Substitutions in a nanobody directed at a cofactor biosynthesis domain protein

The target was a dinitrogenase iron-molybdenum cofactor biosynthesis domain-containing protein from Planctomycetota, possibly a single domain of it. The site comprised a strand edge, a helix bearing both charges, and neighbouring loops rich in hydrophobic residues.

Target sequence: MKVAISVWQNKISSVFDFADKLLLIDLENGIEKSRKEITLTEQSGPERAARLRRLGVHVLICGAISRALAEMLTSSGIQVLSFLAGSTEQILAAYKTGNLSLPQYALPNVWVGAPRGFRRRRARRGRRR

Starting nanobody: QVQLVESGGGLVQAGGSLRLSCAASGATSKFYYDTWFRQAPGKEREFVAAVRRSDGSTTYLPSVKGRFTISRDNAKNTVYLQMSSLKPEDTAVYYCGGGEPFPGVISGFVIYWGQGTQVTVSS

Structure prediction before any mutation:
Amino acid sequence: MKVAISVWQNKISSVFDFADKLLLIDLENGIEKSRKEITLTEQSGPERAARLRRLGVHVLICGAISRALAEMLTSSGIQVLSFLAGSTEQILAAYKTGNLSLPQYALPNVWVGAPRGFRRRRARRGRRR
Amino acid sequence: QVQLVESGGGLVQAGGSLRLSCAASGATSKFYYDTWFRQAPGKEREFVAAVRRSDGSTTYLPSVKGRFTISRDNAKNTVYLQMSSLKPEDTAVYYCGGGEPFPGVISGFVIYWGQGTQVTVSS
Repeated sequence: MKVAISVWQNKISSVFDFADKLLLIDLENGIEKSRKEITLTEQSGPERAARLRRLGVHVLICGAISRALAEMLTSSGIQVLSFLAGSTEQILAAYKTGNLSLPQYALPNVWVGAPRGFRRRRARRGRRR
Repeated sequence: QVQLVESGGGLVQAGGSLRLSCAASGATSKFYYDTWFRQAPGKEREFVAAVRRSDGSTTYLPSVKGRFTISRDNAKNTVYLQMSSLKPEDTAVYYCGGGEPFPGVISGFVIYWGQGTQVTVSS
């Protein structure tokens, strides 16, 4: 499984639409097999979405993301975890342990009093038919 | 279609106050959050404040907490950012945004952006 993390100076980039860097991580059964940092030179949403498709990304972990870009990514089968903040390593560790829904990893505003949408890992799986 | 239009930016001296407005139109009833972000020259756009529509709870960037207040007027479909005790480091283009759930976004929301309004704080 290939996970892309939108990064800026060892932290999650605040807005994916304008991010310059991705950290690509190959995970196999929750174990990191490799990682590579790449530069996103693509400036438009369609070009960024196409780049992630060419890279074979399965999951994008990012900060804020526009509806238009998220729509292009999700229609391509890429899962998006958005509105996250924190150090890249803390976010990756939380992802591997299923704790990414904890309030400390959210942008401060979207998780204040936010109840179940981000804390329900089973709800994520339950969207399968 | 969603349209967000910011206003109220301008030049203000350090220590001063300014109120930004974000008038929303179109299908904005689906927003769960109203937000403000800002972008200074050469920096990333960064989160400033948000309000959750369901209960009015608010969250702020730590460096603006206690100085800025986000609020919403439901009748006018307008979001405000009251800024006080302004500092030169608050100089930026301020963008309002609306956050809504979206299929395939497993955690978090997607955001709609306004066009931005410039705030310049002179020392």

All structures were predicted, and the binding outcomes were computed from them rather than measured. Numbering is sequential along each chain, and residues belong to the binder unless assigned to the target. Each variant was made from, and compared with, the working design, meaning the best so far.

1. Glu100→Leu and Ile106→Val altered CDR3. Glu100 had formed a salt bridge with target Arg67, while Ile106 lay against target Gln79 and Leu81. Carrying both, the nanobody was predicted to bind much as before, and neither was kept. The bridge and the target Leu81 contact disappeared, but Val106 preserved a backbone hydrogen bond to target Val80. The bridge appeared dispensable, perhaps because Lys30 also ceased to crowd the like-charged target Arg67.

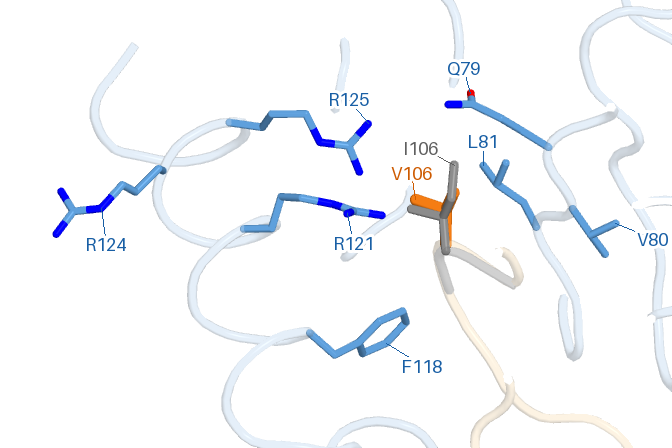
Ile106→Val beside target Gln79, Val80 and Leu81, with the old side chain gray, the new orange and the target blue. Dashes in these pictures mark polar contacts in a single prediction; the text counts only contacts that most of the models share.

2. Thr59→Tyr in CDR2 accompanied Gly104→Ile in CDR3. Thr59 had hydrogen-bonded to the backbone of target Pro108, and Gly104 grazed target Thr74, Gln79 and Val80. Predicted affinity declined. Tyr59 retained only a contact with target Asn109, Ile104 met target Thr74, and Ser107 lost its backbone bond to target Ser82. The missing hydrogen bonds may have outweighed the added packing.

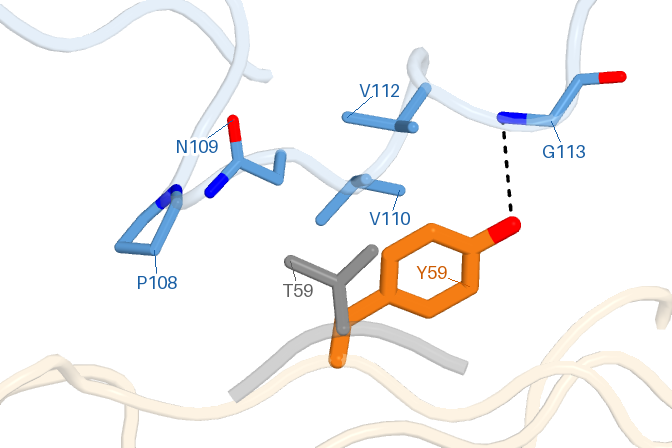
Thr59→Tyr near target Pro108 and Asn109.

3. Gly108→Asp and Phe109→Gln made CDR3 more polar. Gly108 had skimmed target Ser82 and Phe83, while Phe109 rested on target Phe83 and Val110. The pair seemed to diminish modelled affinity. Gln109 kept those neighbours, but the pose shifted and residues 107 and 109 lost their backbone bonds to target Ser82, suggesting a disturbed fit along the strand.

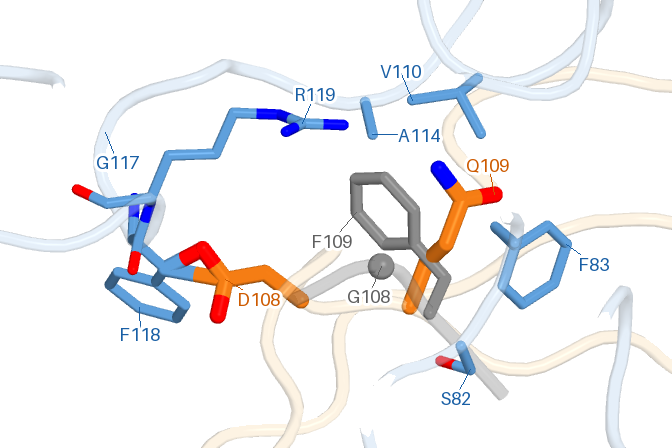
Gly108→Asp and Phe109→Gln near target Ser82, Phe83 and Val110.

4. Arg52→Gln removed a CDR2 charge that had only brushed target Val112 and Ala114. The model indicated an interface of similar strength, and the substitution was not retained. Gln52 had no stable partner, consistent with a peripheral position. Ser107 lost its backbone bond to target Ser82 here too, so that loss alone probably did not explain the earlier declines.

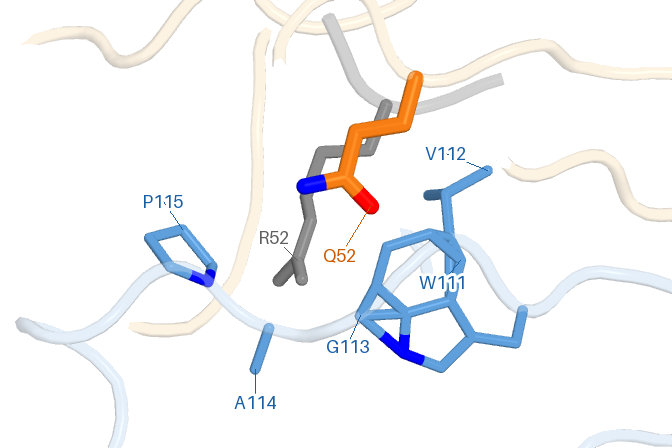
Arg52→Gln near target Val112 and Ala114.

5. Lys30→Trp in CDR1 and Val105→Phe in CDR3 replaced residues lying near target Arg67 and against target Val80, respectively. The variant was flagged as probably looser in the prediction. Trp30 made no lasting contact, whereas Phe105 spread across target Ile65, Ala70, Thr74, Val80 and Ser82. The pose shifted, so the larger ring may have gained contacts by displacing the binder.

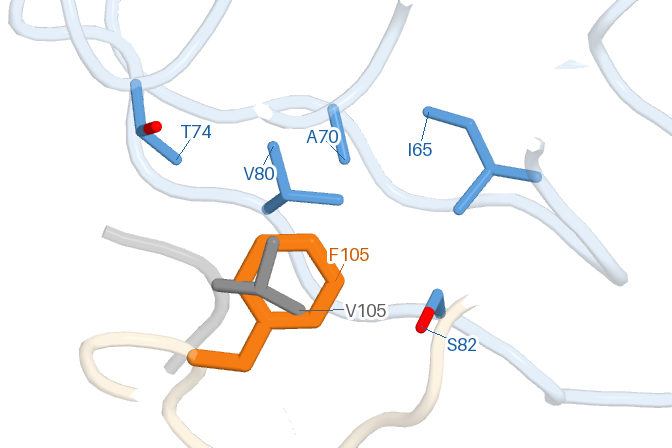
Val105→Phe among target Ile65, Ala70, Thr74 and Val80.

6. Gly99→Leu and Phe102→Tyr changed CDR3, where Gly99 had lacked a partner and Phe102 lay against target Arg67 and Glu71. Together they were predicted to benefit binding, and both entered the working design. Leu99 reached target Phe83 and Trp111, while Tyr102 kept the helix contacts. Filling space beside aromatic rings plausibly helped, although neither substitution was tested alone.

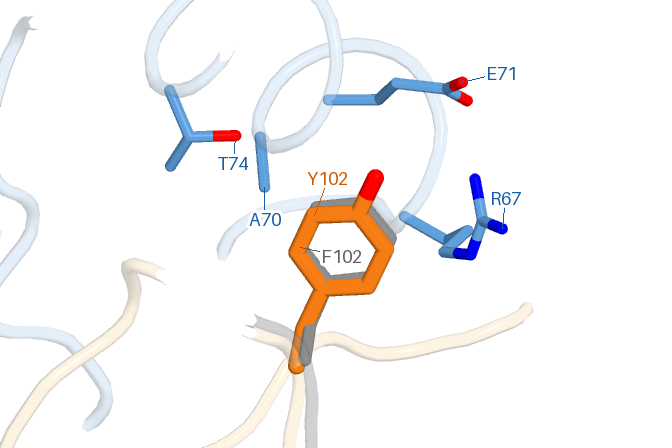
Phe102→Tyr beside target Arg67 and Glu71.

7. Tyr102→Asp replaced the ring resting on target Arg67 and Glu71 with a short acid. Carrying it, the nanobody was expected to be a weaker binder than the working design. The packing vanished and Asp102 sat near target Glu71, suggesting penalties from both lost surface and charge repulsion.

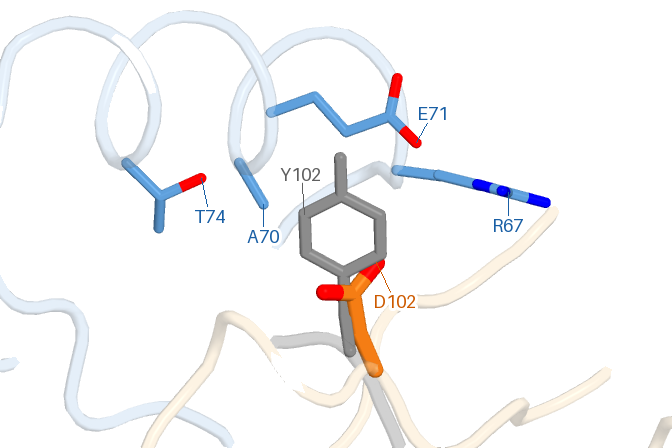
Tyr102→Asp beside target Arg67 and Glu71.

8. Tyr33→Ile in CDR1 and Tyr102→Gly removed rings that had contacted target Trp111 and the target helix, respectively. Computed affinity fell sharply. Ile33 only grazed target Val110, and Gly102 made no persistent contact. Lost aromatic packing was the likely cause, with each position's share unresolved.

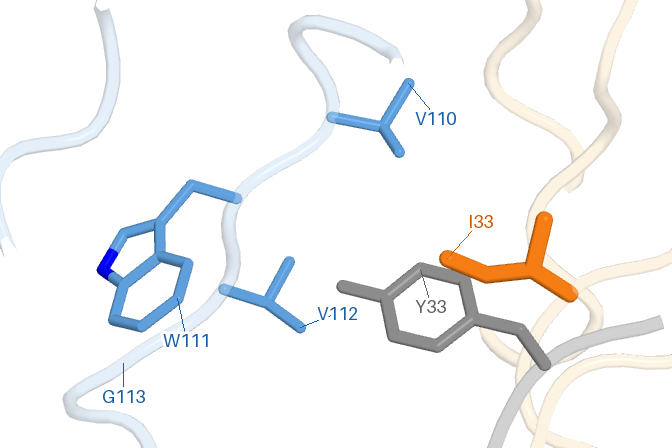
Tyr33→Ile near target Val110 and Trp111.

9. Tyr102→Arg and Pro103→Leu replaced the ring on target Arg67 and Glu71 and a proline just reaching target Thr74. The pair seemed to diminish predicted affinity greatly. Arg102 formed a salt bridge with target Glu71 but also approached target Arg67, and Leu103 found no partner. Either charge at 102 thus met a like charge on the helix, and removing proline may also have loosened the loop.

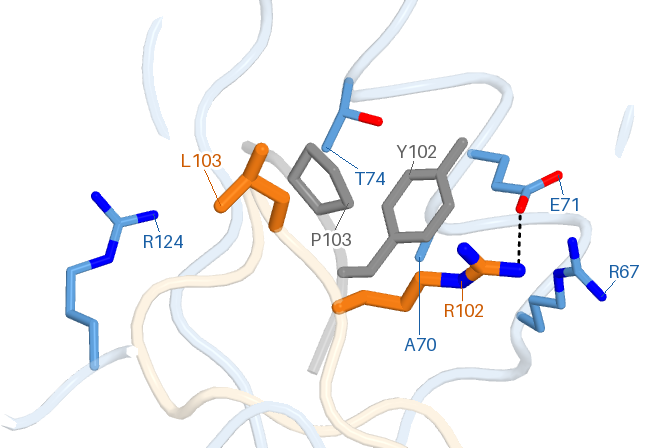
Tyr102→Arg and Pro103→Leu near target Arg67, Glu71 and Thr74.

10. Ile106→Leu and Gly108→Pro lay along the strand edge, where Ile106 had contacted target Gln79 and Val80 and Gly108 brushed target Ser82. The model indicated a weaker interface. Leu106 added target Leu81 and Pro108 touched the target only lightly, while Phe37 and Thr59 lost contacts elsewhere. Position 108 may need glycine's flexibility, as variant 3 also suggested, but neither variant isolated it.

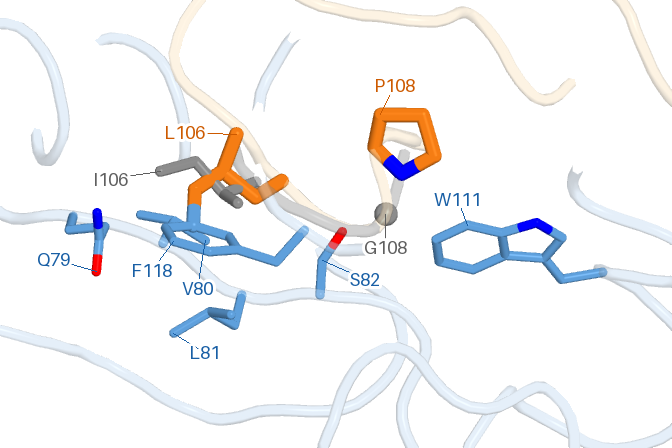
Ile106→Leu and Gly108→Pro along target Gln79 to Ser82.

11. Tyr102→His and Val110→Ser changed CDR3 residues that had both leaned on target Arg67. The prediction flagged this variant as probably much looser. His102 touched more of the helix and hydrogen-bonded to target Glu71, and Ser110 stayed against target Arg67, but Tyr112 lost its hydrogen bond to that arginine. Reduced hydrophobic cover over the helix may have outweighed the new contacts.

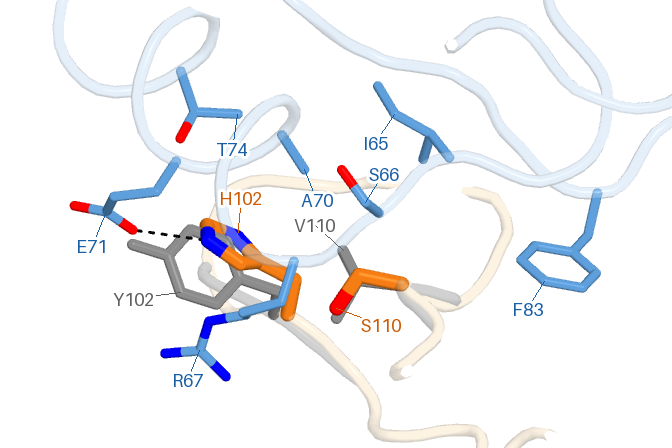
Tyr102→His and Val110→Ser around target Arg67, Ala70 and Glu71.

12. Leu99→Ile was paired with Tyr112→Glu in CDR3. Leu99 had contacted target Phe83 and Trp111, and Tyr112 had hydrogen-bonded to target Arg67. The pair was predicted to be neutral for binding and was not kept. Ile99 retained only target Phe83, while Glu112 formed a salt bridge with target Arg67. Both may have been tolerated, or their effects may have cancelled.

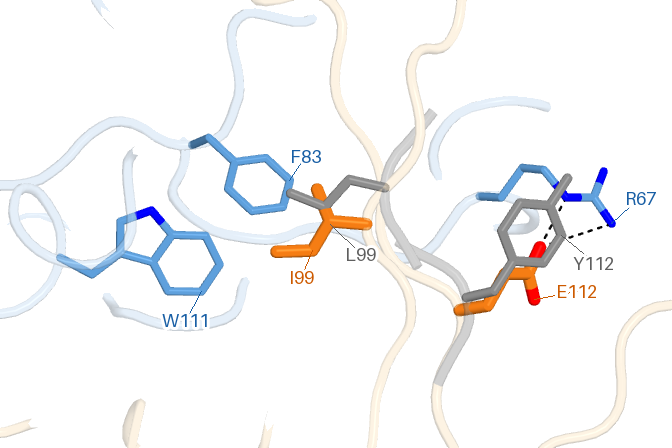
Leu99→Ile and Tyr112→Glu with target Arg67, Phe83 and Trp111.

13. Phe109→Ser removed a ring nestled against target Phe83 and Trp111. Carrying it, the nanobody was predicted to bind more weakly. Ser109 kept the backbone bond to target Ser82 but lost the aromatic contacts, implying that the side chain itself contributed.

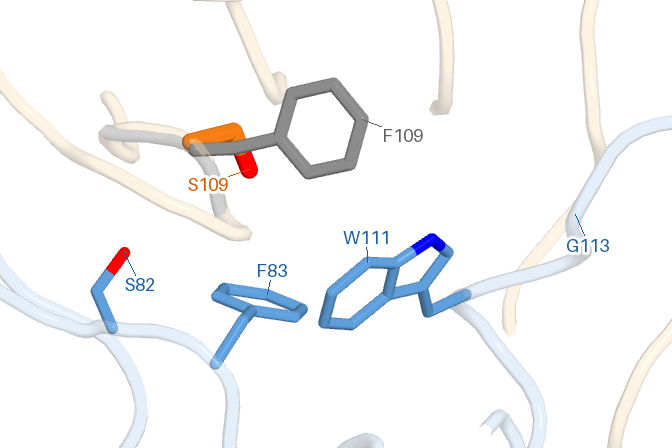
Phe109→Ser beside target Ser82, Phe83 and Trp111.

14. Arg52→Asp and Ser107→Ile replaced residues in glancing contact, the first with target Val112 and the second with target Leu81, Ser82 and Pro115. Predicted affinity improved, and both were carried forward. Ile107 settled among target Leu81, Leu100, Ser101 and Phe118 and paired its backbone with target Ser82. Asp52 had no stable partner, though Tyr32 and Phe109 now met target Arg116. Filling a largely hydrophobic pocket was a plausible cause, but the charge reversal may also have eased that arginine's approach.

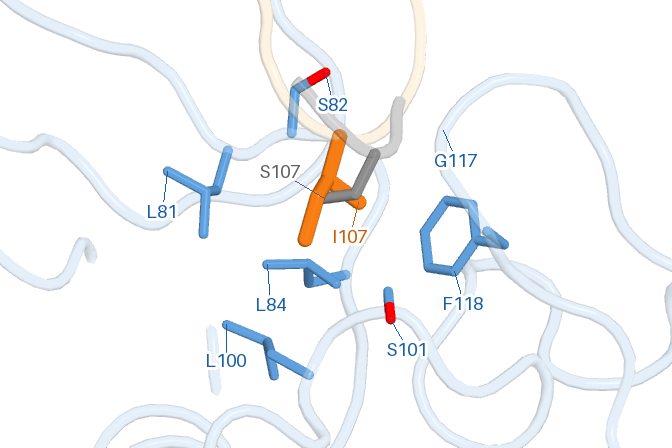
Ser107→Ile among target Leu81, Leu100, Ser101 and Phe118.

15. Leu99→Phe enlarged a side chain resting on target Phe83. It seemed to reduce modelled affinity severely. Phe99 kept that contact, but Tyr33 parted from target Pro115 and Phe109 from target Arg116. The ring was perhaps too bulky for a space that had accepted leucine and isoleucine, dislodging the nearby target loop.

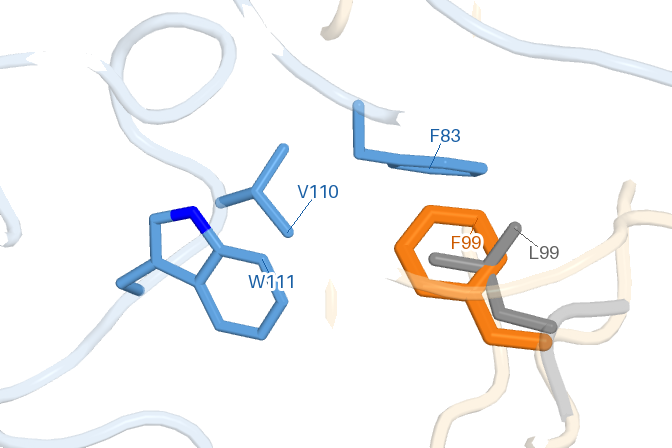
Leu99→Phe near target Phe83, Val110 and Trp111.

16. Ile106→Pro replaced a residue that had touched target Gln79 and shared a backbone hydrogen bond with target Val80. The model indicated a stronger interface, and the substitution was kept. Pro106, lacking an amide hydrogen, gave up that bond but lay against target Gln79 and Leu81. Leucine had reached the same pair in variant 10, so the gain may have come from stiffening the loop in a suitable shape.

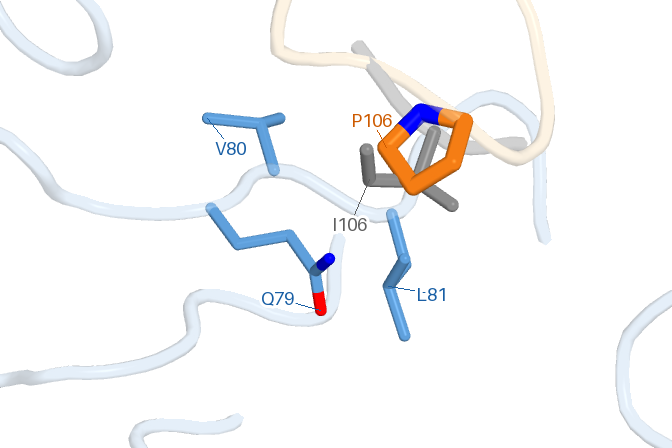
Ile106→Pro beside target Gln79, Val80 and Leu81.

Variant 16 was the best overall, combining Arg52→Asp, Gly99→Leu, Phe102→Tyr, Ile106→Pro and Ser107→Ile. It was predicted to bind far better than the starting nanobody, with a confidently modelled interface in which Asp52 now formed a salt bridge with target Arg116.

Final sequence: QVQLVESGGGLVQAGGSLRLSCAASGATSKFYYDTWFRQAPGKEREFVAAVDRSDGSTTYLPSVKGRFTISRDNAKNTVYLQMSSLKPEDTAVYYCGGLEPYPGVPIGFVIYWGQGTQVTVSS

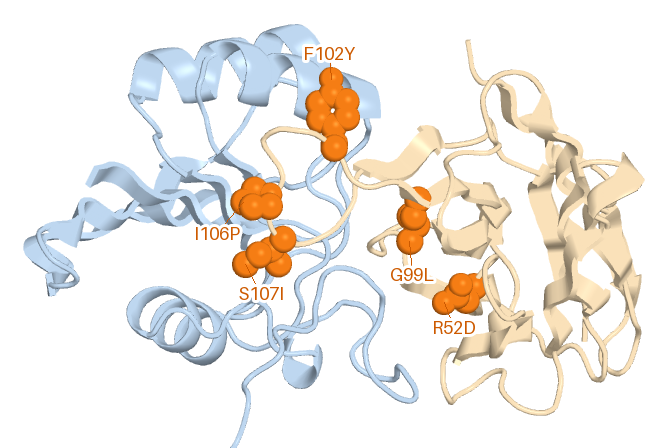
The final complex, with the target pale blue, the binder pale orange and the substituted side chains as orange spheres.

The predictions favored an interface carried mainly by CDR3, whose backbone bonded to target Val80 and Ser82 through residues 104, 107 and 109, and to target Ile65 and Arg67 through Ile111. Preferred side chains were a medium aliphatic at 99, an uncharged six-membered aromatic ring at 102, proline at 106, isoleucine in the pocket at 107 and phenylalanine at 109. Support for Ile107, as for Tyr33, Asp52, Thr59, Val105, Gly108 and Val110, came only from paired substitutions. Framework Glu44 and Arg45 held the loop around target Ser14 but were never varied.

The predictions disfavored charge or ring removal at 102, aromatic bulk at 99 and possibly 105, and polar replacements at 109. They favored hydrophobic side chains sized to the available space, whereas extra contacts or a new salt bridge did not reliably improve a design.